Mutating a nanobody against a bacterial isomerase

The target is 5-carboxymethyl-2-hydroxymuconate isomerase from Robiginitomaculaceae.

Target sequence: MPHIIVEHSKGIAKTLYIQRLLGHLHEAAMAMPALPTGGIRTRAQSFERYRVGDGVLGREFIYITVRIGQGREDATKREIGDVLFKVLTDFTKEHFDAGNPLSLGLELQEIKKDWTWKKNNIHDIIKGTSNG

Starting nanobody, numbered sequentially rather than by an antibody scheme: QVQLVESGGGLVQAEGSLRLSCLVSGDISKIYLMGWYRQAPGKQREFVARIFSFGMTGYADSVRGRFTISKDNSKKTLYLQMGSLQPEDTAVYYCRLLTGKEYWGQGTQVTVSS

The two are predicted to dock like this:
């Protein structure tokens, strides 16, 4: 049950189309076999009240939290982090090239198998539509 | 019944160029991520380059600026243009396709002589 959670300053959304970033992250996640498509949840939260670094106005941030079920090998987890962070860094390249202040980050977290509850019919619906 | 067939490998002098091709065949509705990996004798297979369906590319630091990955969706072909080749680039090069499933080609040998 993969979560891809984008938290960002409201200010960065004036110059970057966050919905497109979500689309790119979601497509990248669907490409990876370790992330079952029917369980992927990609979303964003905008923060109106924030400070970054030294607190001067115009400092912006984007942070991604990736949460996946435990049990994957370290190499697989590293690939997930690398691929998704590359999407973010490439998406924001022009912002950095212009010298505009921006702080990026990504963290991968594991969900303990015994402490998650799920009910999801999206896997089955996807299978039904691929047959139709 | 997806198959990946690499071609374009061979022997080339140092500072030379090669272009690798990877032909994708089979019933594939969507290709989300494609890439090139390489494996030198006695070493682990390593990442070289990747390209997302939406056009973004990524490169290993060791090849950045020398290699260019691209794709032709109409021909279902992935390319790796390799320039300024060095003996350290000698390896078997593999095409990798991610569609929600993982596919690998059988590889093509690249040998760079000094």
């Amino acid at each position: 049950m993969p979560h891809i959670i984008v938290e960002h300053s409201k200010g960065i959304a004036k110059t970057l189309y966050i919905q497109r970033l979500l689309g790119h992250l979601h497509e990248a996640a669907m490409a990876m076999p370790a992330l079952p498509t029917g369980g992927i949840r990609t979303r964003a939260q905008s923060f109106e009240r924030y400070r970054v670094g030294d607190g001067v106005l115009g400092r912006e941030f984007i942070y991604i939290t990736v949460r996946i079920g435990q049990g994957r090998e370290d190499a697989t987890k590293r690939e997930i982090g690398d691929v998704l962070f590359k999407v973010l860094t490439d998406f924001t390249k022009e912002h950095f090239d212009a010298g505009n202040p921006l702080s990026l980050g990504l963290e991968l977290q594991e969900i303990k198998k015994d402490w998650t509850w799920k009910k999801n019919n999206i896997h089955d619906i996807i299978k039904g539509t691929s047959n139709g | 019944q997806v198959q990946l067939v690499e071609s374009g490998g061979g022997l080339v002098q140092a500072e030379g160029s090669l272009r690798l091709s990877c032909l994708v065949s089979g019933d594939i509705s969507k290709i989300y991520l494609m890439g090139w990996y390489r494996q030198a004798p006695g070493k682990q297979r390593e990442f070289v380059a990747r390209i997302f369906s939406f056009g973004m590319t990524g490169y290993a630091d060791s090849v950045r600026g020398r290699f260019t990955i691209s794709k032709d969706n109409s021909k279902k072909t992935l390319y790796l243009q390799m320039g300024s080749l060095q003996p350290e680039d000698t390896a078997v090069y593999y095409c990798r396709l991610l569609t929600g499933k993982e596919y690998w080609g059988q590889g093509t040998q690249v040998t760079v002589s000094s």

The structures and binding effects described here all come from computation, not measurement.

What happens on mutating the binder's threonine 57 to isoleucine? Thr57, in CDR2, only grazes the target's Lys86 and Asp90.

Prediction: The mutant scores below the starting design and has no reliable pose. Isoleucine may be too greasy or bulky for this charged neighborhood, though such faint contacts explain little.

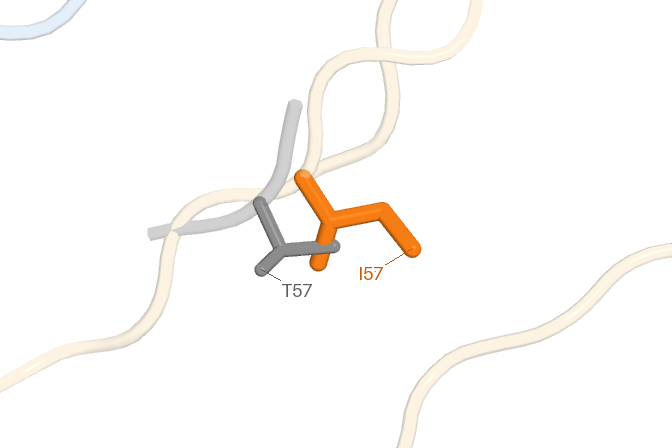
Threonine 57 to isoleucine, with the old side chain gray and the new one orange; target residues, blue in other close-ups, are too distant to appear. Here and below, any dashes link polar atoms that lie close in one sampled model; the description keeps to bonds found in a majority of the models.

In the starting design, Gly100 of CDR3 makes backbone-to-backbone hydrogen bonds with the target's Met30 and Ala31. How does glycine 100 to glutamate fare?

Prediction: Predicted binding is reduced, and the binder's placement becomes uncertain. Such a close approach of backbones may depend on glycine's small size or flexibility.

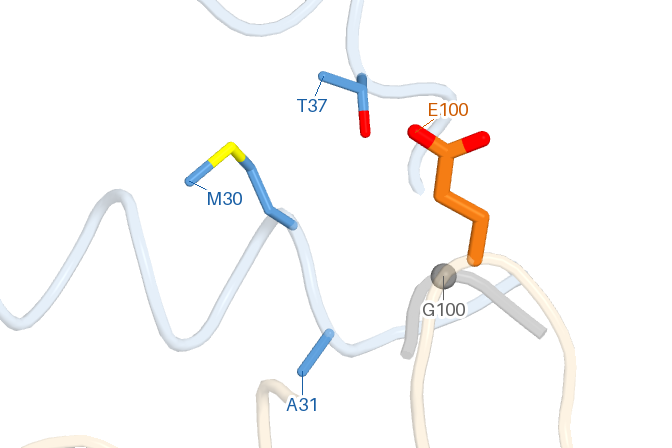
Glycine 100 to glutamate, laid onto the earlier pose, with target Met30, Ala31 and Thr37.

Phe52 of CDR2 rests against the target's Ala28, Val83 and Val87. What is the effect of phenylalanine 52 to glutamine?

Prediction: This mutant is expected to be a weaker binder than the starting design. No dependable pose emerges, but a polar amide is probably a poor substitute for an aromatic ring on this hydrophobic, helical patch.

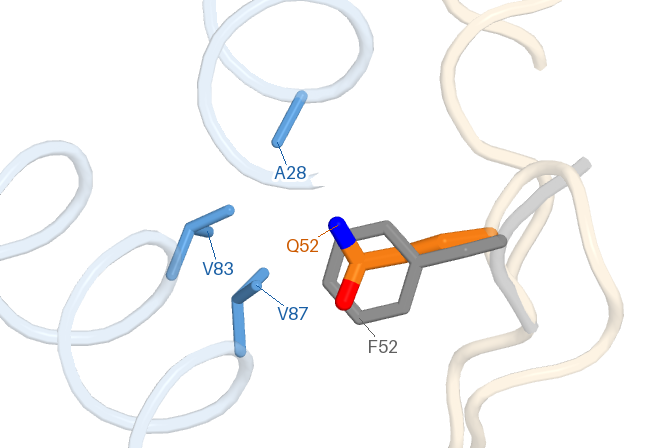
Phenylalanine 52 to glutamine, laid onto the earlier pose, with target Ala28, Val83 and Val87.

What if CDR3 takes both leucine 98 to alanine and glycine 100 to aspartate? Leu98 lies against the target's Ala31 and Pro33, while Gly100 bonds to the target's backbone.

Prediction: The pair is inferior to the starting design by the score, and its pose is unresolved. Lost nonpolar contact or crowding at position 100 could each be responsible.

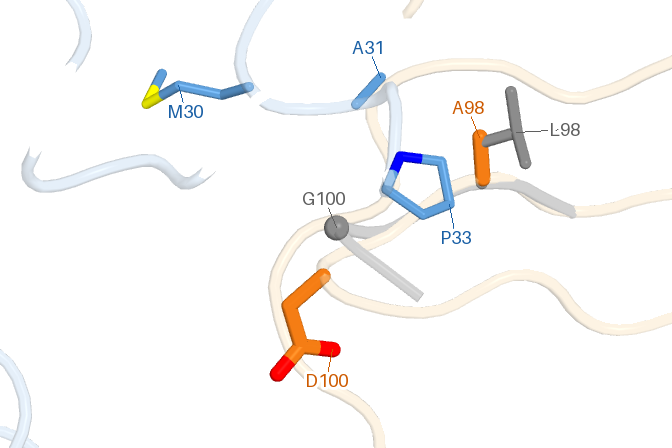
Leucine 98 to alanine and glycine 100 to aspartate, laid onto the earlier pose, with target Met30, Ala31 and Pro33.

The ring of Phe54, in CDR2, leans on the target's His24 and Glu27. How does phenylalanine 54 to leucine compare with the starting design?

Prediction: Predicted binding is reduced, with no settled pose. Since leucine is also hydrophobic, the ring's size or flat face may be what matters here.

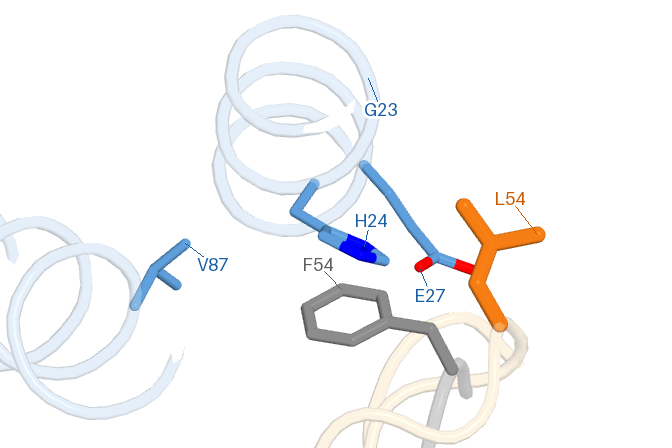
Phenylalanine 54 to leucine, with target Gly23, His24, Glu27 and Val87.

What does leucine 98 to aspartate do, at the CDR3 position that meets the target's Ala31 and Pro33?

Prediction: It scores below the starting design and cannot be placed with confidence. A carboxylate here would probably have to shed water without gaining a polar partner.

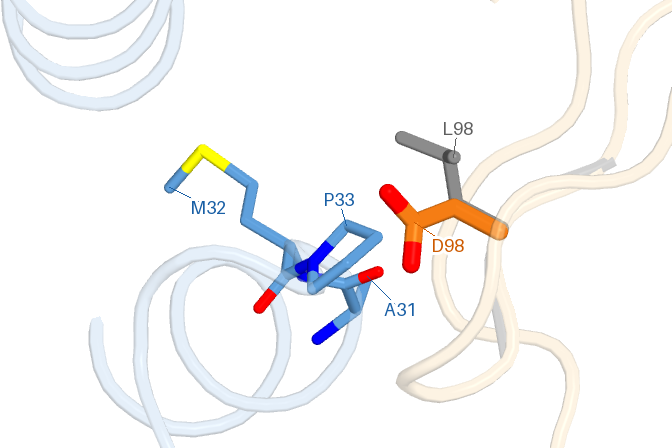
Leucine 98 to aspartate, laid onto the earlier pose, with target Ala31, Met32 and Pro33.

Gly58 of CDR2 brushes the target's Lys86, and Arg96 of CDR3 forms a salt bridge with the target's Glu79. What follows from glycine 58 to alanine together with arginine 96 to glycine?

Prediction: A weaker binder than the starting design is expected, and the pose is uncertain. Removing the salt bridge is a plausible cause, although the two mutations are not separated here.

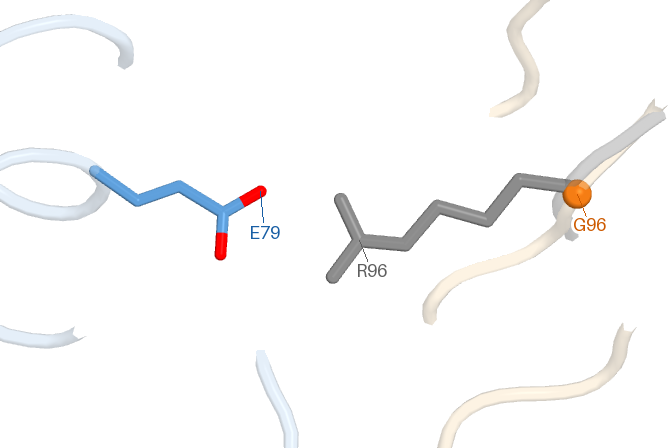
Arginine 96 to glycine, laid onto the earlier pose, with target Glu79.

In CDR1, Tyr32 sits against the target's Met30 and Ala31. How does tyrosine 32 to methionine turn out?

Prediction: By the score it is inferior to the starting design, which remains the best design so far. There is no trustworthy pose to inspect, but a flexible chain may support this loop less well than a rigid ring.

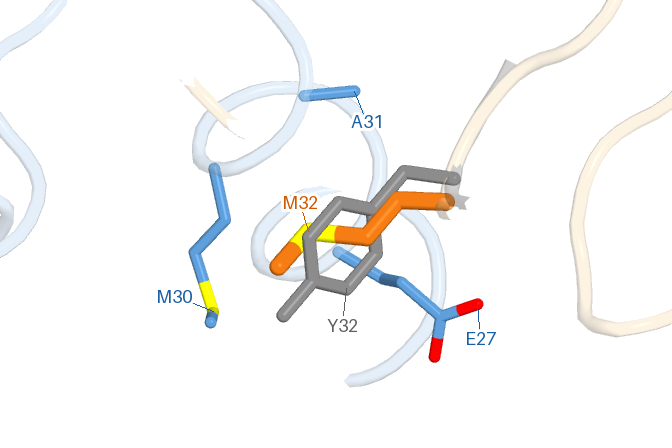
Tyrosine 32 to methionine, with target Glu27, Met30 and Ala31.

Met34, also in CDR1, has no lasting contact with the target. What comes of methionine 34 to leucine?

Prediction: Predicted binding is improved, and Leu34 is carried forward. It makes no steady target contact either, and the binder's Leu98 loses touch with the target's Ala31, so the contacts do not explain the gain. Leucine might alter the packing inside the nanobody.

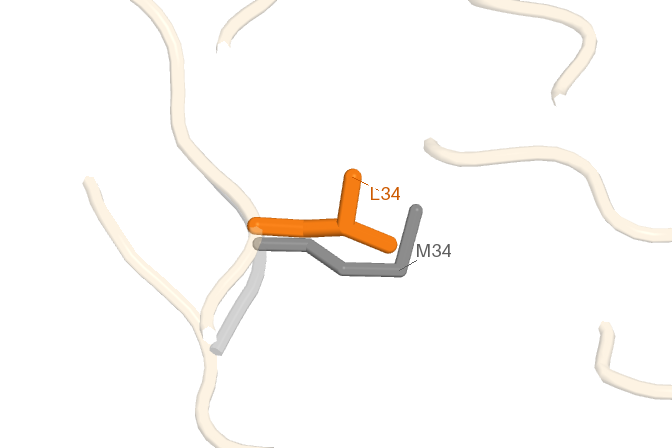
Methionine 34 to leucine, with no target residue near enough to draw.

With Leu34 in place, what is the result of arginine 96 to isoleucine, at the CDR3 residue that pairs with the target's Glu79?

Prediction: The mutant scores far below the best design so far and lacks a reliable pose. Isoleucine cannot form a salt bridge, and because this mutation comes alone, it strengthens the inference that the charge pair matters.

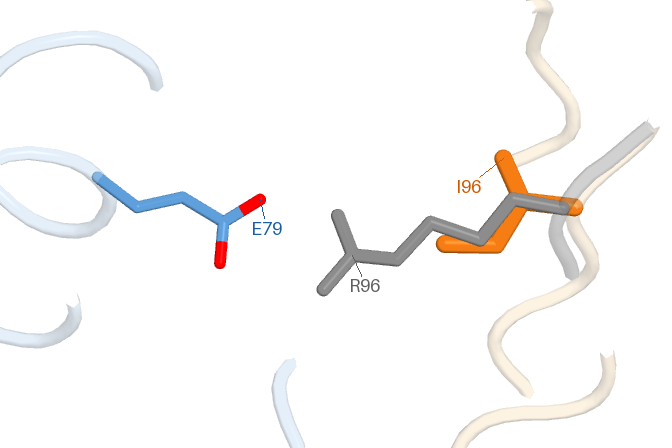
Arginine 96 to isoleucine, laid onto the earlier pose, with target Glu79.

The binder's Gly58 still skims the target's Lys86, and its Leu98 now rests only on the target's Pro33. How does glycine 58 to aspartate fare alongside leucine 98 to methionine?

Prediction: Predicted binding is greatly improved, and both mutations join the best design so far. Asp58 lies against the target's Lys86, and Met98 covers the target's Met32 as well as Pro33. The binder's Leu33 and Met56 also gain contacts with the target's Ala31 and Lys86, respectively. Aspartate may offset the positive charges of Lys86 and the binder's nearby Arg64, while methionine offers a longer nonpolar reach. Neither mutation can be credited alone.

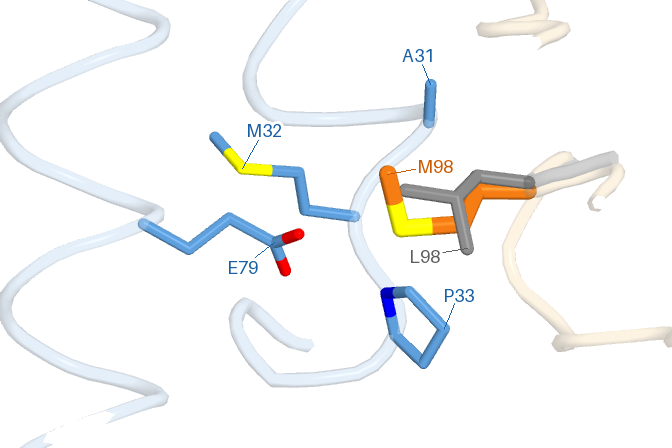
Leucine 98 to methionine, with target Ala31, Met32, Pro33 and Glu79.

Lys101 of CDR3 makes only glancing contact with the target's Pro33. What does lysine 101 to arginine do?

Prediction: It is expected to be a much weaker binder than the best design so far. Arg101 keeps the charge and just grazes the target's Ala31 and Pro33, so the contacts leave this large drop unexplained.

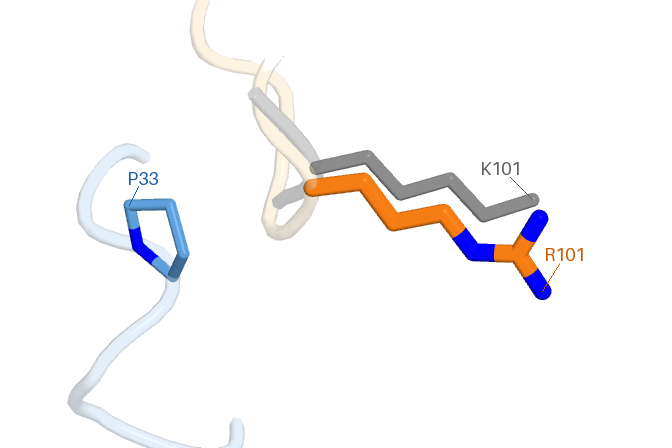
Lysine 101 to arginine, with target Pro33.

Ser53 of CDR2, hydrogen-bonded to the target's Glu27 in the starting design, now touches it only lightly. What about serine 53 to arginine?

Prediction: The mutant scores below the best design so far. Despite the nearby acid, Arg53 finds no steady partner. The binder's Ile31 loses its contacts with the target's Glu27, Met30 and Ala31, while the binder's Tyr32 settles onto the target's Glu27, Ala28 and Ala31. The long side chain may be disturbing neighboring CDR1.

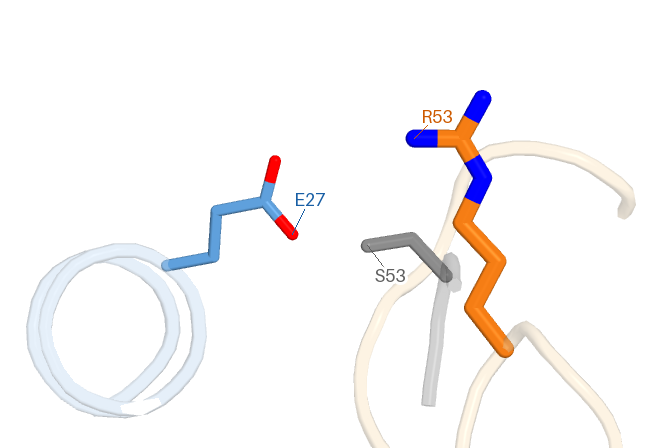
Serine 53 to arginine, with target Glu27.

Ile31 of CDR1 nestles against the target's Glu27, Met30 and Ala31, and Gly100 of CDR3 bonds to the backbone of that same alanine. What happens with isoleucine 31 to valine plus glycine 100 to lysine?

Prediction: Predicted binding is sharply reduced from the best design so far. Val31 holds no steady contact, and Lys100 only brushes the target's Ser130. The binder also loses Tyr37's hydrogen bond to the target's Glu79 and Arg50's contact with the target's Val83. Valine may be too short and lysine too large, but their shares are unknown.

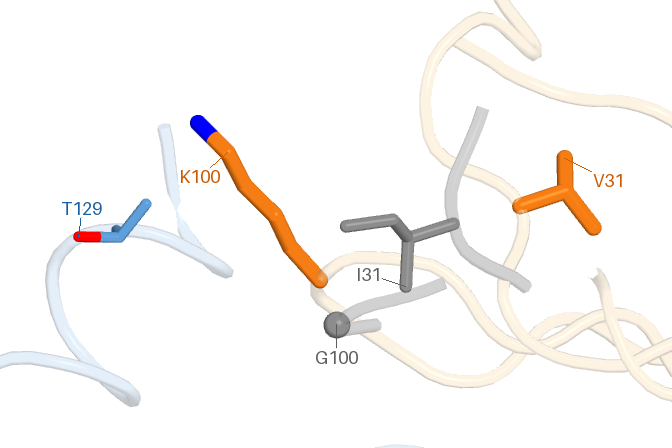
Isoleucine 31 to valine and glycine 100 to lysine, the old binder laid onto the new pose, with target Thr129.

How does glycine 100 to leucine fare alone, at the binder position that bonds to the backbone of the target's Ala31?

Prediction: By the score it is far inferior to the best design so far. The pose shifts, and Leu100 meets the target's Ile126. The binder gains salt bridges from Lys30 and Arg50 to the target's Glu27 and Glu79, respectively, and its Tyr32 reaches the target's Met30, but its Ile31 loses its packing. Acidic, basic and nonpolar replacements all appear in lower-scoring mutants, suggesting that the original fit leaves no room for a side chain at position 100.

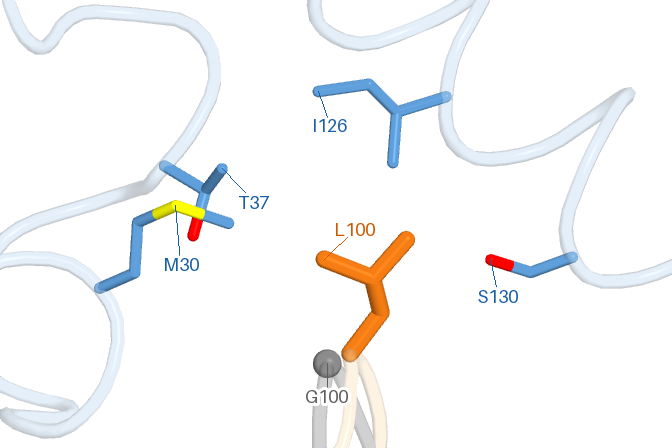
Glycine 100 to leucine, the old binder laid onto the new pose, with target Met30, Thr37, Ile126 and Ser130.

Leu33 of CDR1 contacts the target's Ala31 and Val83. What is the effect of leucine 33 to isoleucine?

Prediction: The mutant scores above the best design so far and replaces it. Ile33 keeps the contact with Ala31 but not with Val83, so added contact is not the explanation. Branching closer to the backbone may help steady the local structure.

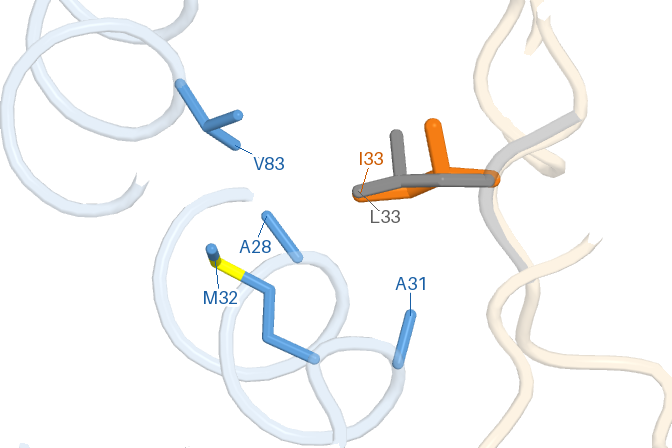
Leucine 33 to isoleucine, with target Ala28, Ala31, Met32 and Val83.

Asp58 of CDR2 lies against the target's Lys86. What does aspartate 58 to glutamate change?

Prediction: Predicted binding is reduced relative to the best design so far, so Asp58 stays. Glu58 still meets Lys86, but the binder's Phe52 loses contact with the target's Val87. With the charge unchanged, the extra length may be nudging CDR2 out of position.

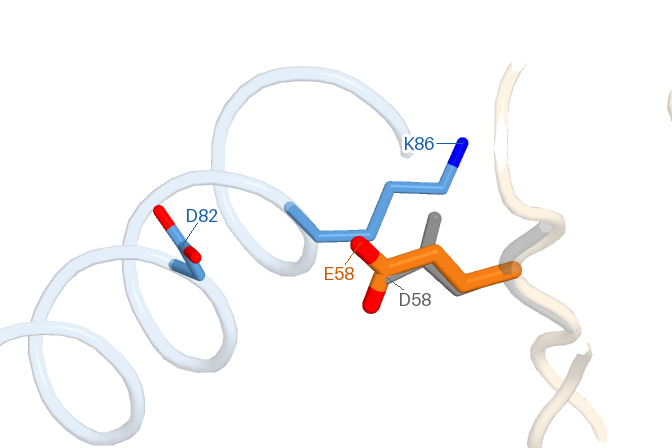
Aspartate 58 to glutamate, with target Asp82 and Lys86.

The best design overall combines leucine 33 to isoleucine, methionine 34 to leucine, glycine 58 to aspartate and leucine 98 to methionine. It scores far above the starting design, and its interface is predicted with confidence.

Final sequence: QVQLVESGGGLVQAEGSLRLSCLVSGDISKIYILGWYRQAPGKQREFVARIFSFGMTDYADSVRGRFTISKDNSKKTLYLQMGSLQPEDTAVYYCRLMTGKEYWGQGTQVTVSS

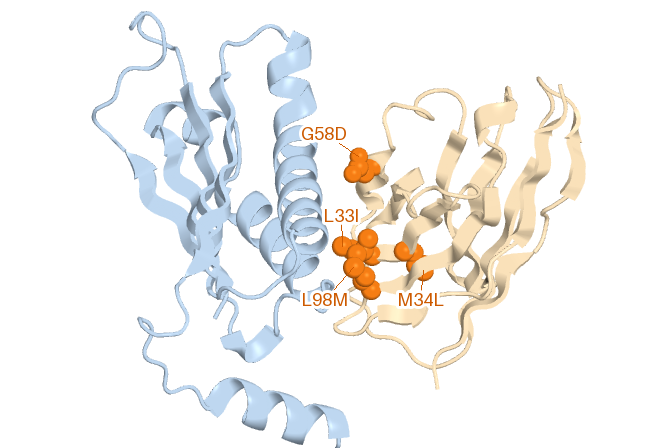
The final complex, with the target pale blue, the binder pale orange and the side chains that differ from the start as orange spheres.

Against this target, the predictions favor nonpolar coverage of a largely helical surface, flanked by complementary charges. In CDR2 they favor aromatic rings: Phe52 on the target's Ala28, Val83 and Val87, and Phe54 on its His24 and Glu27. In CDR1, Ile31 and Ile33 gather around the target's Ala31, with tyrosine preferred at 32 and leucine at 34. In CDR3, the predictions favor Arg96 opposite the target's Glu79, and glycine at 100, where the backbone joins that of Thr99 in bonding to the target's Ala31. A short acid at binder position 58, beside the target's Lys86, and methionine at 98, over its Met32 and Pro33, are favored as a pair.

In the binder, the predictions argue against polar replacements at 52 or 98, giving up the ring at 54 or the charge at 96, and adding a side chain at 100. They also disfavor arginine at 53 or 101, isoleucine at 57 and glutamate at 58.